# Designing a minibinder against a Cobetia WbqC family protein

The target is a WbqC family protein from Cobetia.

Target sequence: MNIAIMQPYLFPHIGYFQLMHACDEFLVYDDVAFIPRGYIHRNNVLLGGKAHRFTLSVPKASPNRLISELVFGPTPDSLLTTLHHAYAKAPYYAQVMPLLQAVFQHEDRRIGALCKYSFERVCDYLGLECRFLLTSELEHDRSLKAQDRLIEMSLMRGAEGYINSIGGRKLYQAAPFAANGIRLSFLASQPSDYCQTPLDSRRSGRQAEFVAGLSIIDVLMWCSPGEVRDRLAEYQLLPEDLELLRAAGNVAGDTASVPGPLARDVSAHSQQGGHASCH

Starting binder sequence: QRLSDYDSNELRDFIKNFIDQYGVKEPDEEIVRYFYNMIFGNGGDGDDEDDEEDFKEFMKLFKEVFKEVQKQ

In silico complex, binder last:
């Protein structure tokens, strides 16, 4: 059984769902400090051929509060209107928009719970099996710091493997995980480009330049569920032994563990800007 | 720029919380970039060159805060 323990984000980059593809359980790490103006409550979609940021309010947000103490405010109608303008001509708009509306209008506004609900809805849409838990609802020793806290939660779940994004590789010591019978692995994301060309523009033979690094919303709108699932598998898992053998100068030391979003590990994303092939 | 969206004290508080909560023992570039991407990643609206300049400013601030935390 493999586990990942990650801070919640609403509709994160596809790399987050690659973690869900690679693990059996994905723990939503909501009993850690909130990062105001981070990407928990905002992300980018494609509007007019450019990345366009949308934001949900988080009333009384503060770095002195845990994510579990905070809620999303009401979703403004303008956000839903923006999504309509951005994606009305996308091939999967009719299938995806109801999913987005259900999440954005969901009654439970707690940040961890809403993000978990969104992960469940996206996974159900894609036919991806993954179990979700909130760390705030898991009885564990919250006084533990860094990877010791991750190891405790992994043991409590009966995990034999812990998977983290490769961007955090210097934050983990492999030895403490191994001493507890847990295999540490790192996910190196390599998602291929996809077509972001509106249906009416495809009929004229025009193709849009690909804009990388967007919310999973963009991938869902432009790709069939099968095409999304193919991209969810486009990663490598690097075992700790292989990493140690290949990178003598990059051996993990006394680094802290940081369960963060994979959307920012775009260094494994080698694709250049350009036109993606459309079917 | 994205760094200009924060006042200096707010951003220093983020960094202090990160250092404490995640047990940062050494603020090397890879660790700081991982944290930078947690805050500012997917920011997508700027020039790639501008994003790297923002990272360098963030790196300097992170190291300043780290030294302050070590003294306390």
């Amino acid at each position: 059984m493999n586990i990942a323990i990650m801070q919640p984000y609403l509709f994160p980059h596809i790399g987050y769902f690659q973690l869900m593809h690679a693990c059996d359980e994905f723990l939503v790490y909501d009993d850690v400090a909130f990062i105001p103006r981070g990407y928990i409550h905002r992300n980018n979609v494609l509007l007019g051929g450019k990345a366009h940021r949308f934001t949900l309010s988080v009333p009384k947000a503060s770095p002195n509060r845990l994510i579990s103490e905070l809620v999303f405010g009401p979703t403004p109608d303008s956000l839903l209107t923006t999504l309509h303008h951005a994606y009305a001509k996308a091939p999967y708009y009719a299938q995806v928009m109801p999913l987005l509306q259900a999440v954005f209008q969901h009654e439970d506004r707690r940040i961890g719970a809403l993000c978990k609900y969104s992960f469940e809805r996206v996974c159900d849409y894609l036919g991806l099996e993954c179990r979700f838990l909130l760390t705030s609802e898991l009885e564990h020793d919250r006084s533990l710091k860094a990877q010791d806290r991750l190891i405790e939660m992994s043991l409590m779940r009966g995990a034999e493997g812990y998977i983290n994004s490769i961007g955090g590789r210097k934050l983990y010591q492999a030895a403490p995980f191994a001493a507890n019978g847990i295999r540490l692995s790192f996910l190196a994301s390599q998602p291929s480009d996809y077509c972001q060309t509106p249906l009416d523009s495809r009929r004229s033979g025009r193709q849009a330049e690909f804009v990388a690094g967007l919310s999973i919303i963009d991938v869902l709108m432009w790709c069939s569920p099968g095409e999304v699932r193919d991209r969810l598998a486009e990663y490598q898992l690097l075992p700790e032994d292989l990493e140690l053998l290949r990178a003598a100068g990059n051996v993990a030391g006394d680094t802290a563990s940081v369960p963060g979003p994979l959307a920012r590990d775009v260094s494994a994303h080698s694709q250049q800007g350009g036109h993606a092939s459309c079917h | 720029q994205r760094l200009s969206d924060y006042d200096s004290n707010e951003l220093r508080d983020f960094i202090k919380n990160f250092i404490d909560q995640y047990g940062v023992k050494e603020p090397d570039e890879e660790i700081v970039r991982y944290f930078y991407n947690m805050i500012f990643g997917n920011g997508g609206d700027g020039d790639d060159e501008d994003d790297e300049e923002d990272f360098k400013e963030f790196m300097k601030l992170f190291k300043e805060v780290f030294k302050e935390v070590q003294k306390q």

All structures and binding effects described here are computed predictions rather than measurements.

## E10M+I31Y

The first mutant changes Glu10 in the binder's first helix and Ile31 in its second. Neither has assignable contacts, because the starting design cannot be placed reliably on the target. The pair is predicted to be deleterious. Placement remains uncertain, so no contact explains the result, and the starting design stays the parent sequence.

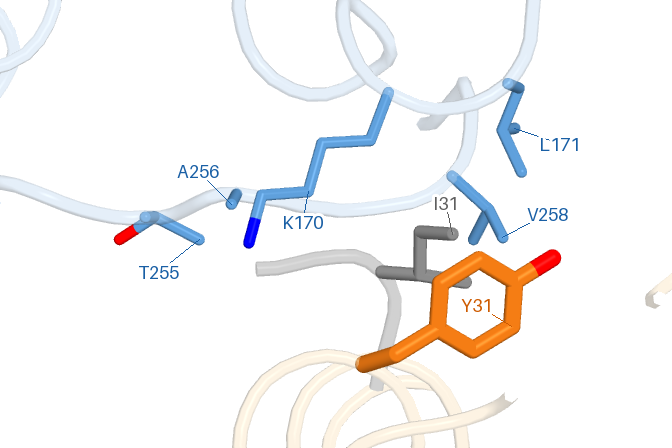
I31Y near target Lys170 and Leu171, with the old side chain gray, the new one orange and target residues blue. Only one of the repeated predictions is pictured each time, with dashes for its possible hydrogen bonds; the discussion ignores those that don't recur across predictions.

## F14T+I39A

These replacements shrink two hydrophobic binder residues, Phe14 in helix 1 and Ile39 in helix 2, whose contacts are likewise unknown. The mutant is predicted to be strongly beneficial and becomes the parent sequence. It has a defined binding mode, with Thr14 grazing target Ile35, Pro36 and Pro63, and Ala39 grazing target Ile35, Arg37 and Gly38. Smaller side chains may let both helices settle against this surface, though the two contributions cannot be separated.

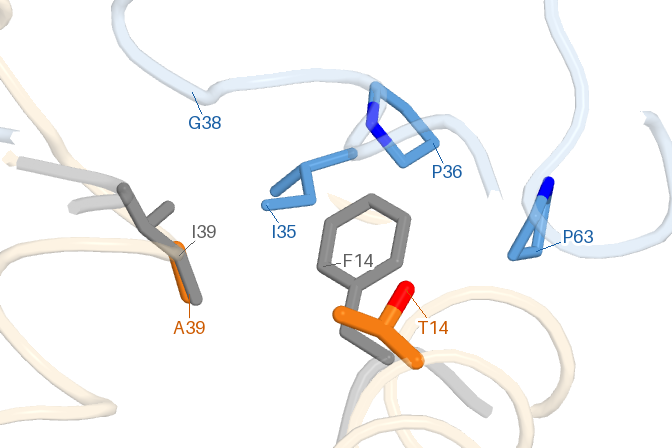
F14T and I39A beside target Ile35, Pro36, Gly38 and Pro63.

## E10M+D13H+F18M+E30G

In helix 1, Glu10 rests against target Pro36 and Pro63, Asp13 contacts target Pro63 and Asn64, and Phe18 meets target Ile35. Glu30, in helix 2, forms salt bridges with target Arg169 and Lys170. Replacing all four is predicted to be deleterious. The new helix 1 residues keep their partners, but Gly30 has none, and binder Asp20 loses its salt bridge to target Lys145. Lost charge pairing is a likely cost, and glycine may also destabilize the helix.

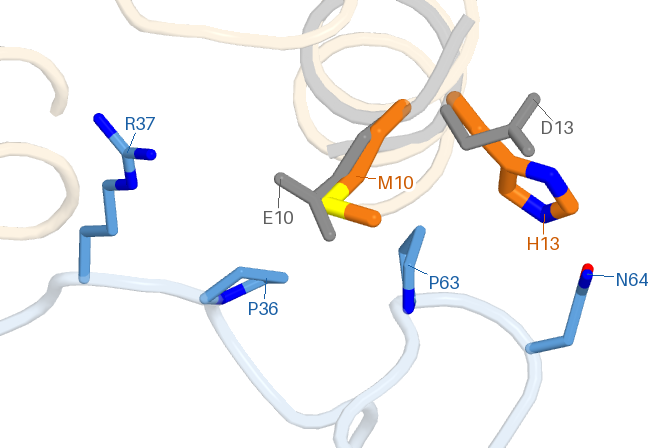
E10M and D13H near target Pro36, Arg37, Pro63 and Asn64.

## Y22M+F35M+A39Y+D45Y

The binder's Tyr22 and Phe35 both lean on target Leu171, and Tyr22 also hydrogen-bonds to target Gln7. Binder Ala39 makes only glancing contact, and Asp45, in a loop, has no stable partner. The prediction for this mutant is deleterious. The new tyrosines at 39 and 45 reach target Ile35 and Ala51, respectively, and Met22 keeps Leu171, but Met35 disengages. The added contacts apparently fail to offset the loss of aromatic packing around that leucine.

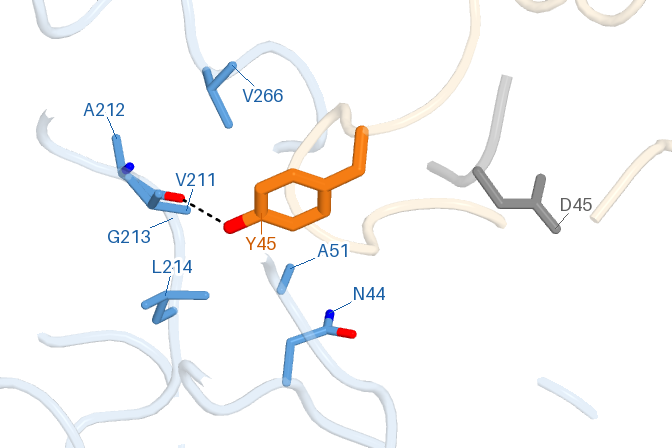
D45Y near target Asn44, Ala51 and Gly213, with the old binder overlaid on the new pose.

## D20K+D51E

Both binder aspartates form salt bridges, Asp20 in helix 1 with target Lys145 and Asp51 in helix 3 with target Arg264. Together the replacements are predicted to be deleterious. Both bridges disappear, as does binder Tyr6's hydrogen bond to the target. Lys20 brings a positive charge near another lysine, which is probably unfavorable, while Glu51 keeps its charge but finds no lasting partner.

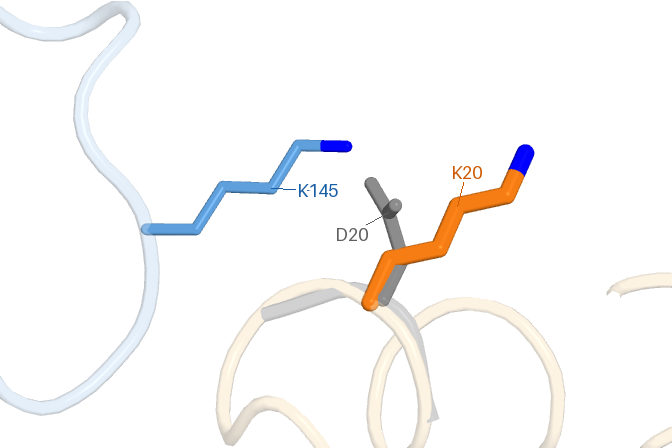
D20K beside target Lys145.

## Y6F+D20E

Binder Tyr6, in the N-terminal loop, lies against target Pro36 and Arg37 and hydrogen-bonds to the Arg37 backbone. Asp20 pairs with target Lys145. These two conservative replacements are predicted to be deleterious. Phe6 lacks the hydroxyl for the hydrogen bond and retains only its packing on Arg37, while the longer Glu20 merely brushes Lys145. Side-chain length seems to matter here as well as charge.

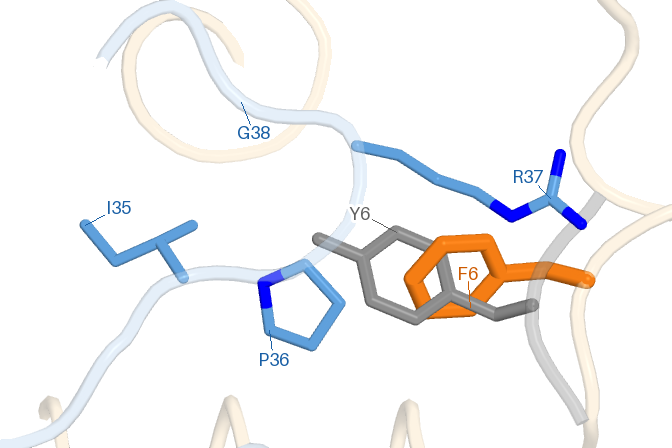
Y6F beside target Ile35, Pro36, Arg37 and Gly38.

## Y6N+F18R+E30D+D45S

This mutant alters binder Tyr6 at target Pro36 and Arg37, Phe18 at target Ile35, Glu30 at target Arg169 and Lys170, and the unengaged Asp45. It is predicted to be strongly deleterious. The binder shifts, and neither Asn6 nor Ser45 holds a contact. Asp30 preserves both salt bridges, and Arg18 adds hydrogen bonds to target Gln7 and Ala33. Plausible costs are the missing tyrosine ring and a charge placed against hydrophobic Ile35.

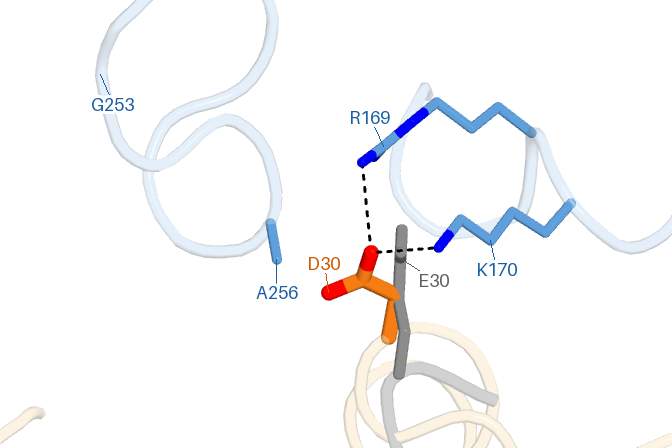
E30D beside target Arg169 and Lys170.

## N37D+M38R+F40P+N42E

Late in helix 2, binder Met38 contacts target Ile35 and Tyr39, while Asn37 and Phe40 only skim the target. Binder Asn42, in the following loop, hydrogen-bonds to target Tyr9 and the backbone of target Arg42. A strongly deleterious effect is predicted. In the altered pose, Asp37 gains a salt bridge to target Arg53, but Pro40 and Glu42 are disengaged, and Arg38 sits close to target Arg37. Charge repulsion and a proline that disturbs the helix could both contribute.

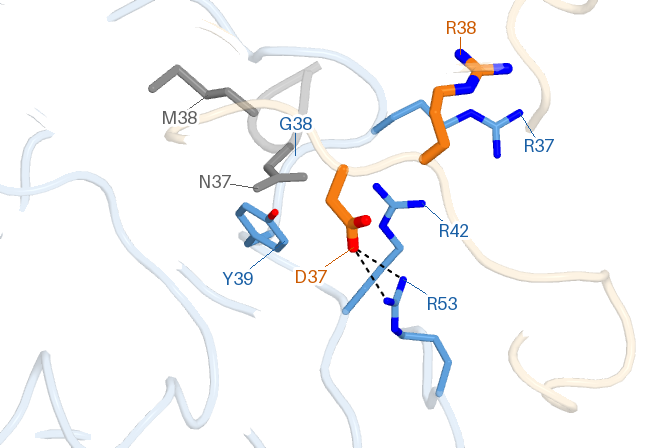
N37D and M38R near target Arg37, Tyr39 and Arg53, with the old binder overlaid on the new pose.

## Y22F+N42I+G43Q+Q72E

Binder Tyr22 contacts target Gln7 and Leu171. In the loop after helix 2, Asn42 bonds to target Tyr9 and Arg42, and the Gly43 backbone bonds to target Arg53. The terminal Gln72 has no stable partner. This combination is predicted to be beneficial, and all four replacements enter the parent sequence.

The binder repositions so that the backbones of its Gly41, Ile42 and Gln43 all hydrogen-bond to target Tyr39. Gly41 takes over the bond to Arg53, and Gln43 also nestles against target Tyr39 and Gly213. Phe22 keeps Leu171 without the Gln7 bond, and Glu72 remains free. A better-seated loop may outweigh the losses, which include binder Asp51's salt bridge, but no single replacement can be credited.

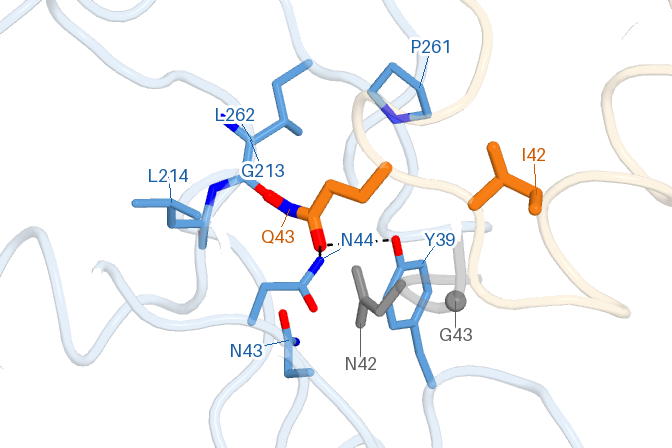
N42I and G43Q near target Tyr39, Asn44 and Gly213, with the old binder overlaid on the new pose.

## D5Q+Y6Q+D28T+Y34W

In the new parent sequence, Asp5 and Tyr6 lie against target Arg37, and Asp28 forms a salt bridge with target Lys170. Tyr34, in helix 2, covers target Gly167, Gly168 and Leu171. The mutant is predicted to be deleterious. Trp34 retains much of that packing and reaches target Pro261, but Gln5, Gln6 and Thr28 all lose contact. Binder Glu30 also loses its bridge to Lys170, suggesting that a larger ring cannot make up for weaker anchoring elsewhere.

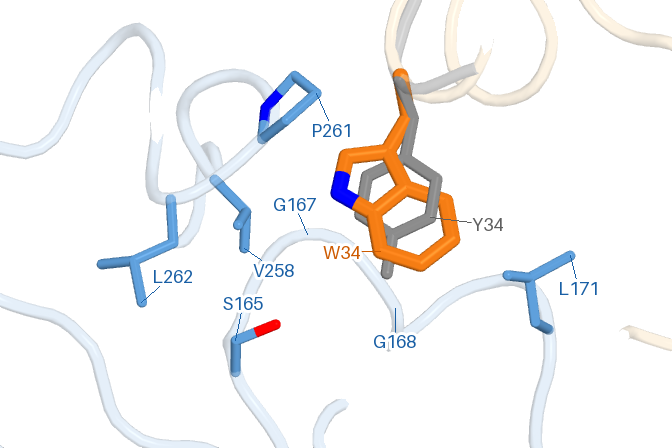
Y34W near target Gly167, Gly168, Leu171 and Pro261.

## M38L+A39I

Binder Met38 rests on target Ile35, and Ala39 lightly touches target Ile35, Arg37 and Gly38. Leucine at 38 with the original isoleucine at 39 is predicted to be strongly deleterious. Ile39 packs against Ile35, but Leu38 makes only faint contacts, and binder Tyr6 and Gln43 each lose a hydrogen bond. Branched side chains may fit this spot poorly. Every mutant with a larger residue at 39 fares worse than its alanine counterpart, although each carries other changes.

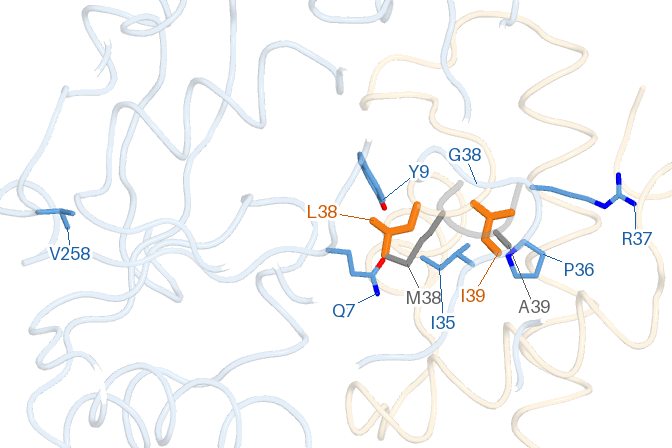
M38L and A39I near target Tyr9, Ile35, Arg37 and Gly38.

## E10Y+F22L+D28N+F35P

Binder Glu10 contacts target Pro63, Phe22 and Phe35 share target Leu171, and Asp28 pairs with target Lys170. The predicted effect of replacing them is strongly deleterious. Tyr10 stays at Pro63, but the binder moves, taking Leu22 to target Pro259 and Asn28 to target Ala248 and leaving Pro35 without a partner. Proline probably distorts helix 2, compounding the loss of two aromatic rings and a salt bridge.

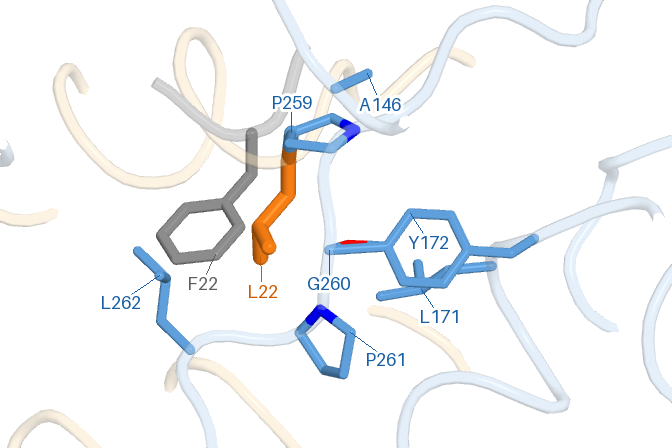
F22L near target Leu171, Tyr172 and Pro259.

## E10Y+E30A+Y34R+I42L

Here the changes affect binder Glu10 at target Pro63, Glu30 at target Arg169 and Lys170, Tyr34 over target Gly167, Gly168 and Leu171, and Ile42 at target Tyr39. This mutant is predicted to be strongly deleterious. It can no longer be positioned reliably, so its contacts offer no explanation. Removing an acid and adding an arginine near a basic patch is one chemically plausible cause.

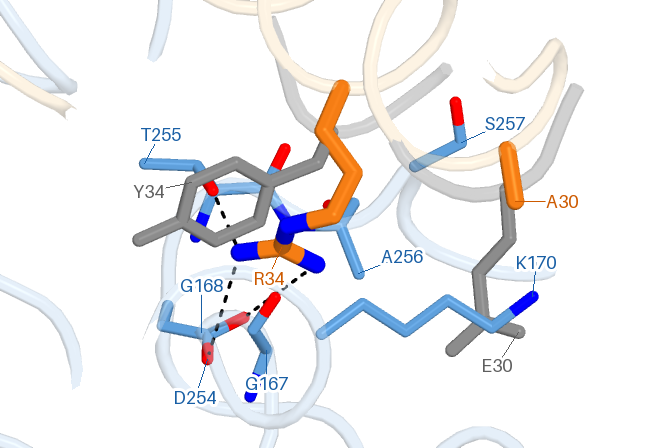
Y34R and E30A near target Gly167, Gly168 and Lys170.

## D20E+Y34M+G41Y+Q43M

Binder Asp20 pairs with target Lys145, and Tyr34 covers the target's glycine pair and Leu171. The Gly41 backbone bonds to target Arg37, Tyr39 and Arg53, and Gln43 contacts target Tyr39 and Gly213. The four replacements are predicted to be strongly deleterious. Tyr41 makes extensive contacts, including hydrogen bonds to target Asn43 and Asn44, yet the loop's bonds to Arg37 and Tyr39 vanish. Met43 moves to Asn44, Met34 keeps only Leu171, and Glu20 loses the salt bridge. One well-connected side chain apparently cannot repay such widespread losses.

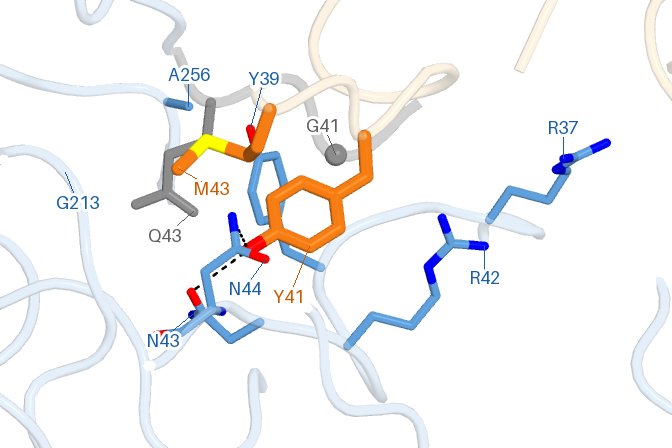
G41Y and Q43M near target Arg37, Tyr39, Asn43 and Asn44.

## D5K+F22Y+E30R+Y34D

Binder Asp5 sits against target Arg37, Glu30 pairs with target Arg169 and Lys170, and Phe22 and Tyr34 contact target Leu171. The prediction is strongly deleterious, and no dependable binding mode remains. Any reason is therefore tentative, but both charge reversals would confront positive target residues, and Asp34 would put a charge where an aromatic face lay.

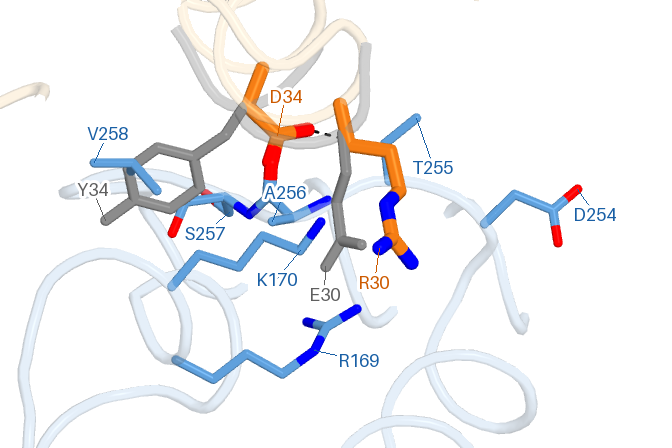
Y34D and E30R near target Arg169 and Lys170.

## Q43E+G44Y

Binder Gln43 contacts target Tyr39 and Gly213, while neighboring Gly44 has no stable partner. The pair is predicted to be neutral, and the parent sequence is kept. Glu43 hydrogen-bonds to target Tyr9, and both new side chains touch Gly213, but binder positions 41 and 43 lose their backbone bonds to Tyr39. The gains and losses seem to cancel.

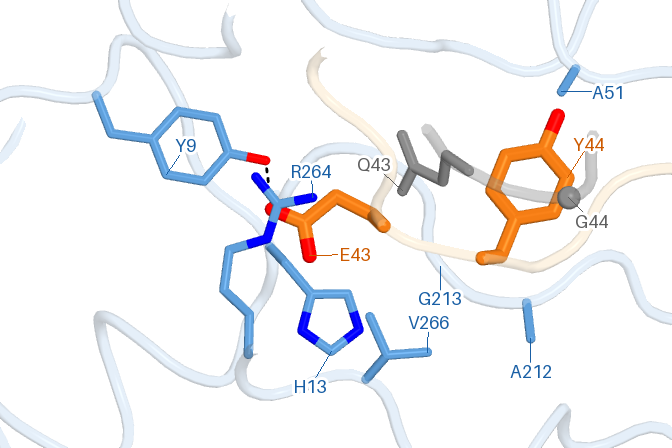
Q43E and G44Y near target Tyr9, Ala212 and Gly213.

## What the target wants from a binder

The best design carries F14T+Y22F+I39A+N42I+G43Q+Q72E. It has a confidently modelled interface and is predicted to bind far better than the start.

Final binder sequence: QRLSDYDSNELRDTIKNFIDQFGVKEPDEEIVRYFYNMAFGIQGDGDDEDDEEDFKEFMKLFKEVFKEVQKE

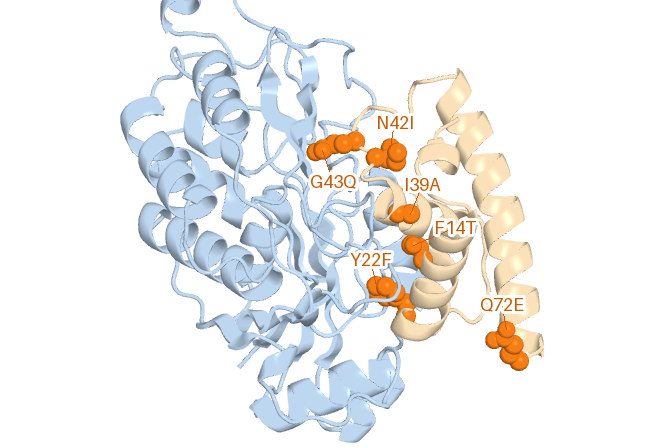
The final complex, with the target pale blue, the binder pale orange and side chains that differ from the start as orange spheres.

Because the replacements come in groups, preferences at single positions are inferences. The predictions favor small residues at binder positions 14 and 39, beside target Ile35, with Phe18 and Met38 supplying hydrophobic packing there. They favor aromatic rings at 22, 34 and 35 around target Leu171, and tyrosine at 6, where it both packs on and hydrogen-bonds to target Arg37.

Acidic side chains suit the target's basic residues: binder Asp20 for Lys145, Asp28 for Lys170, and Glu30 for Arg169 and Lys170. At 20, only aspartate holds the modelled salt bridge. The binder's Gly41, Ile42 and Gln43 present their backbone to target Tyr39, with some tolerance for change at 43 and 44.

The predictions disfavor positive charges facing the target's lysines and arginines, proline in helix 2, bulk at 39, and new contacts gained at the expense of several established ones.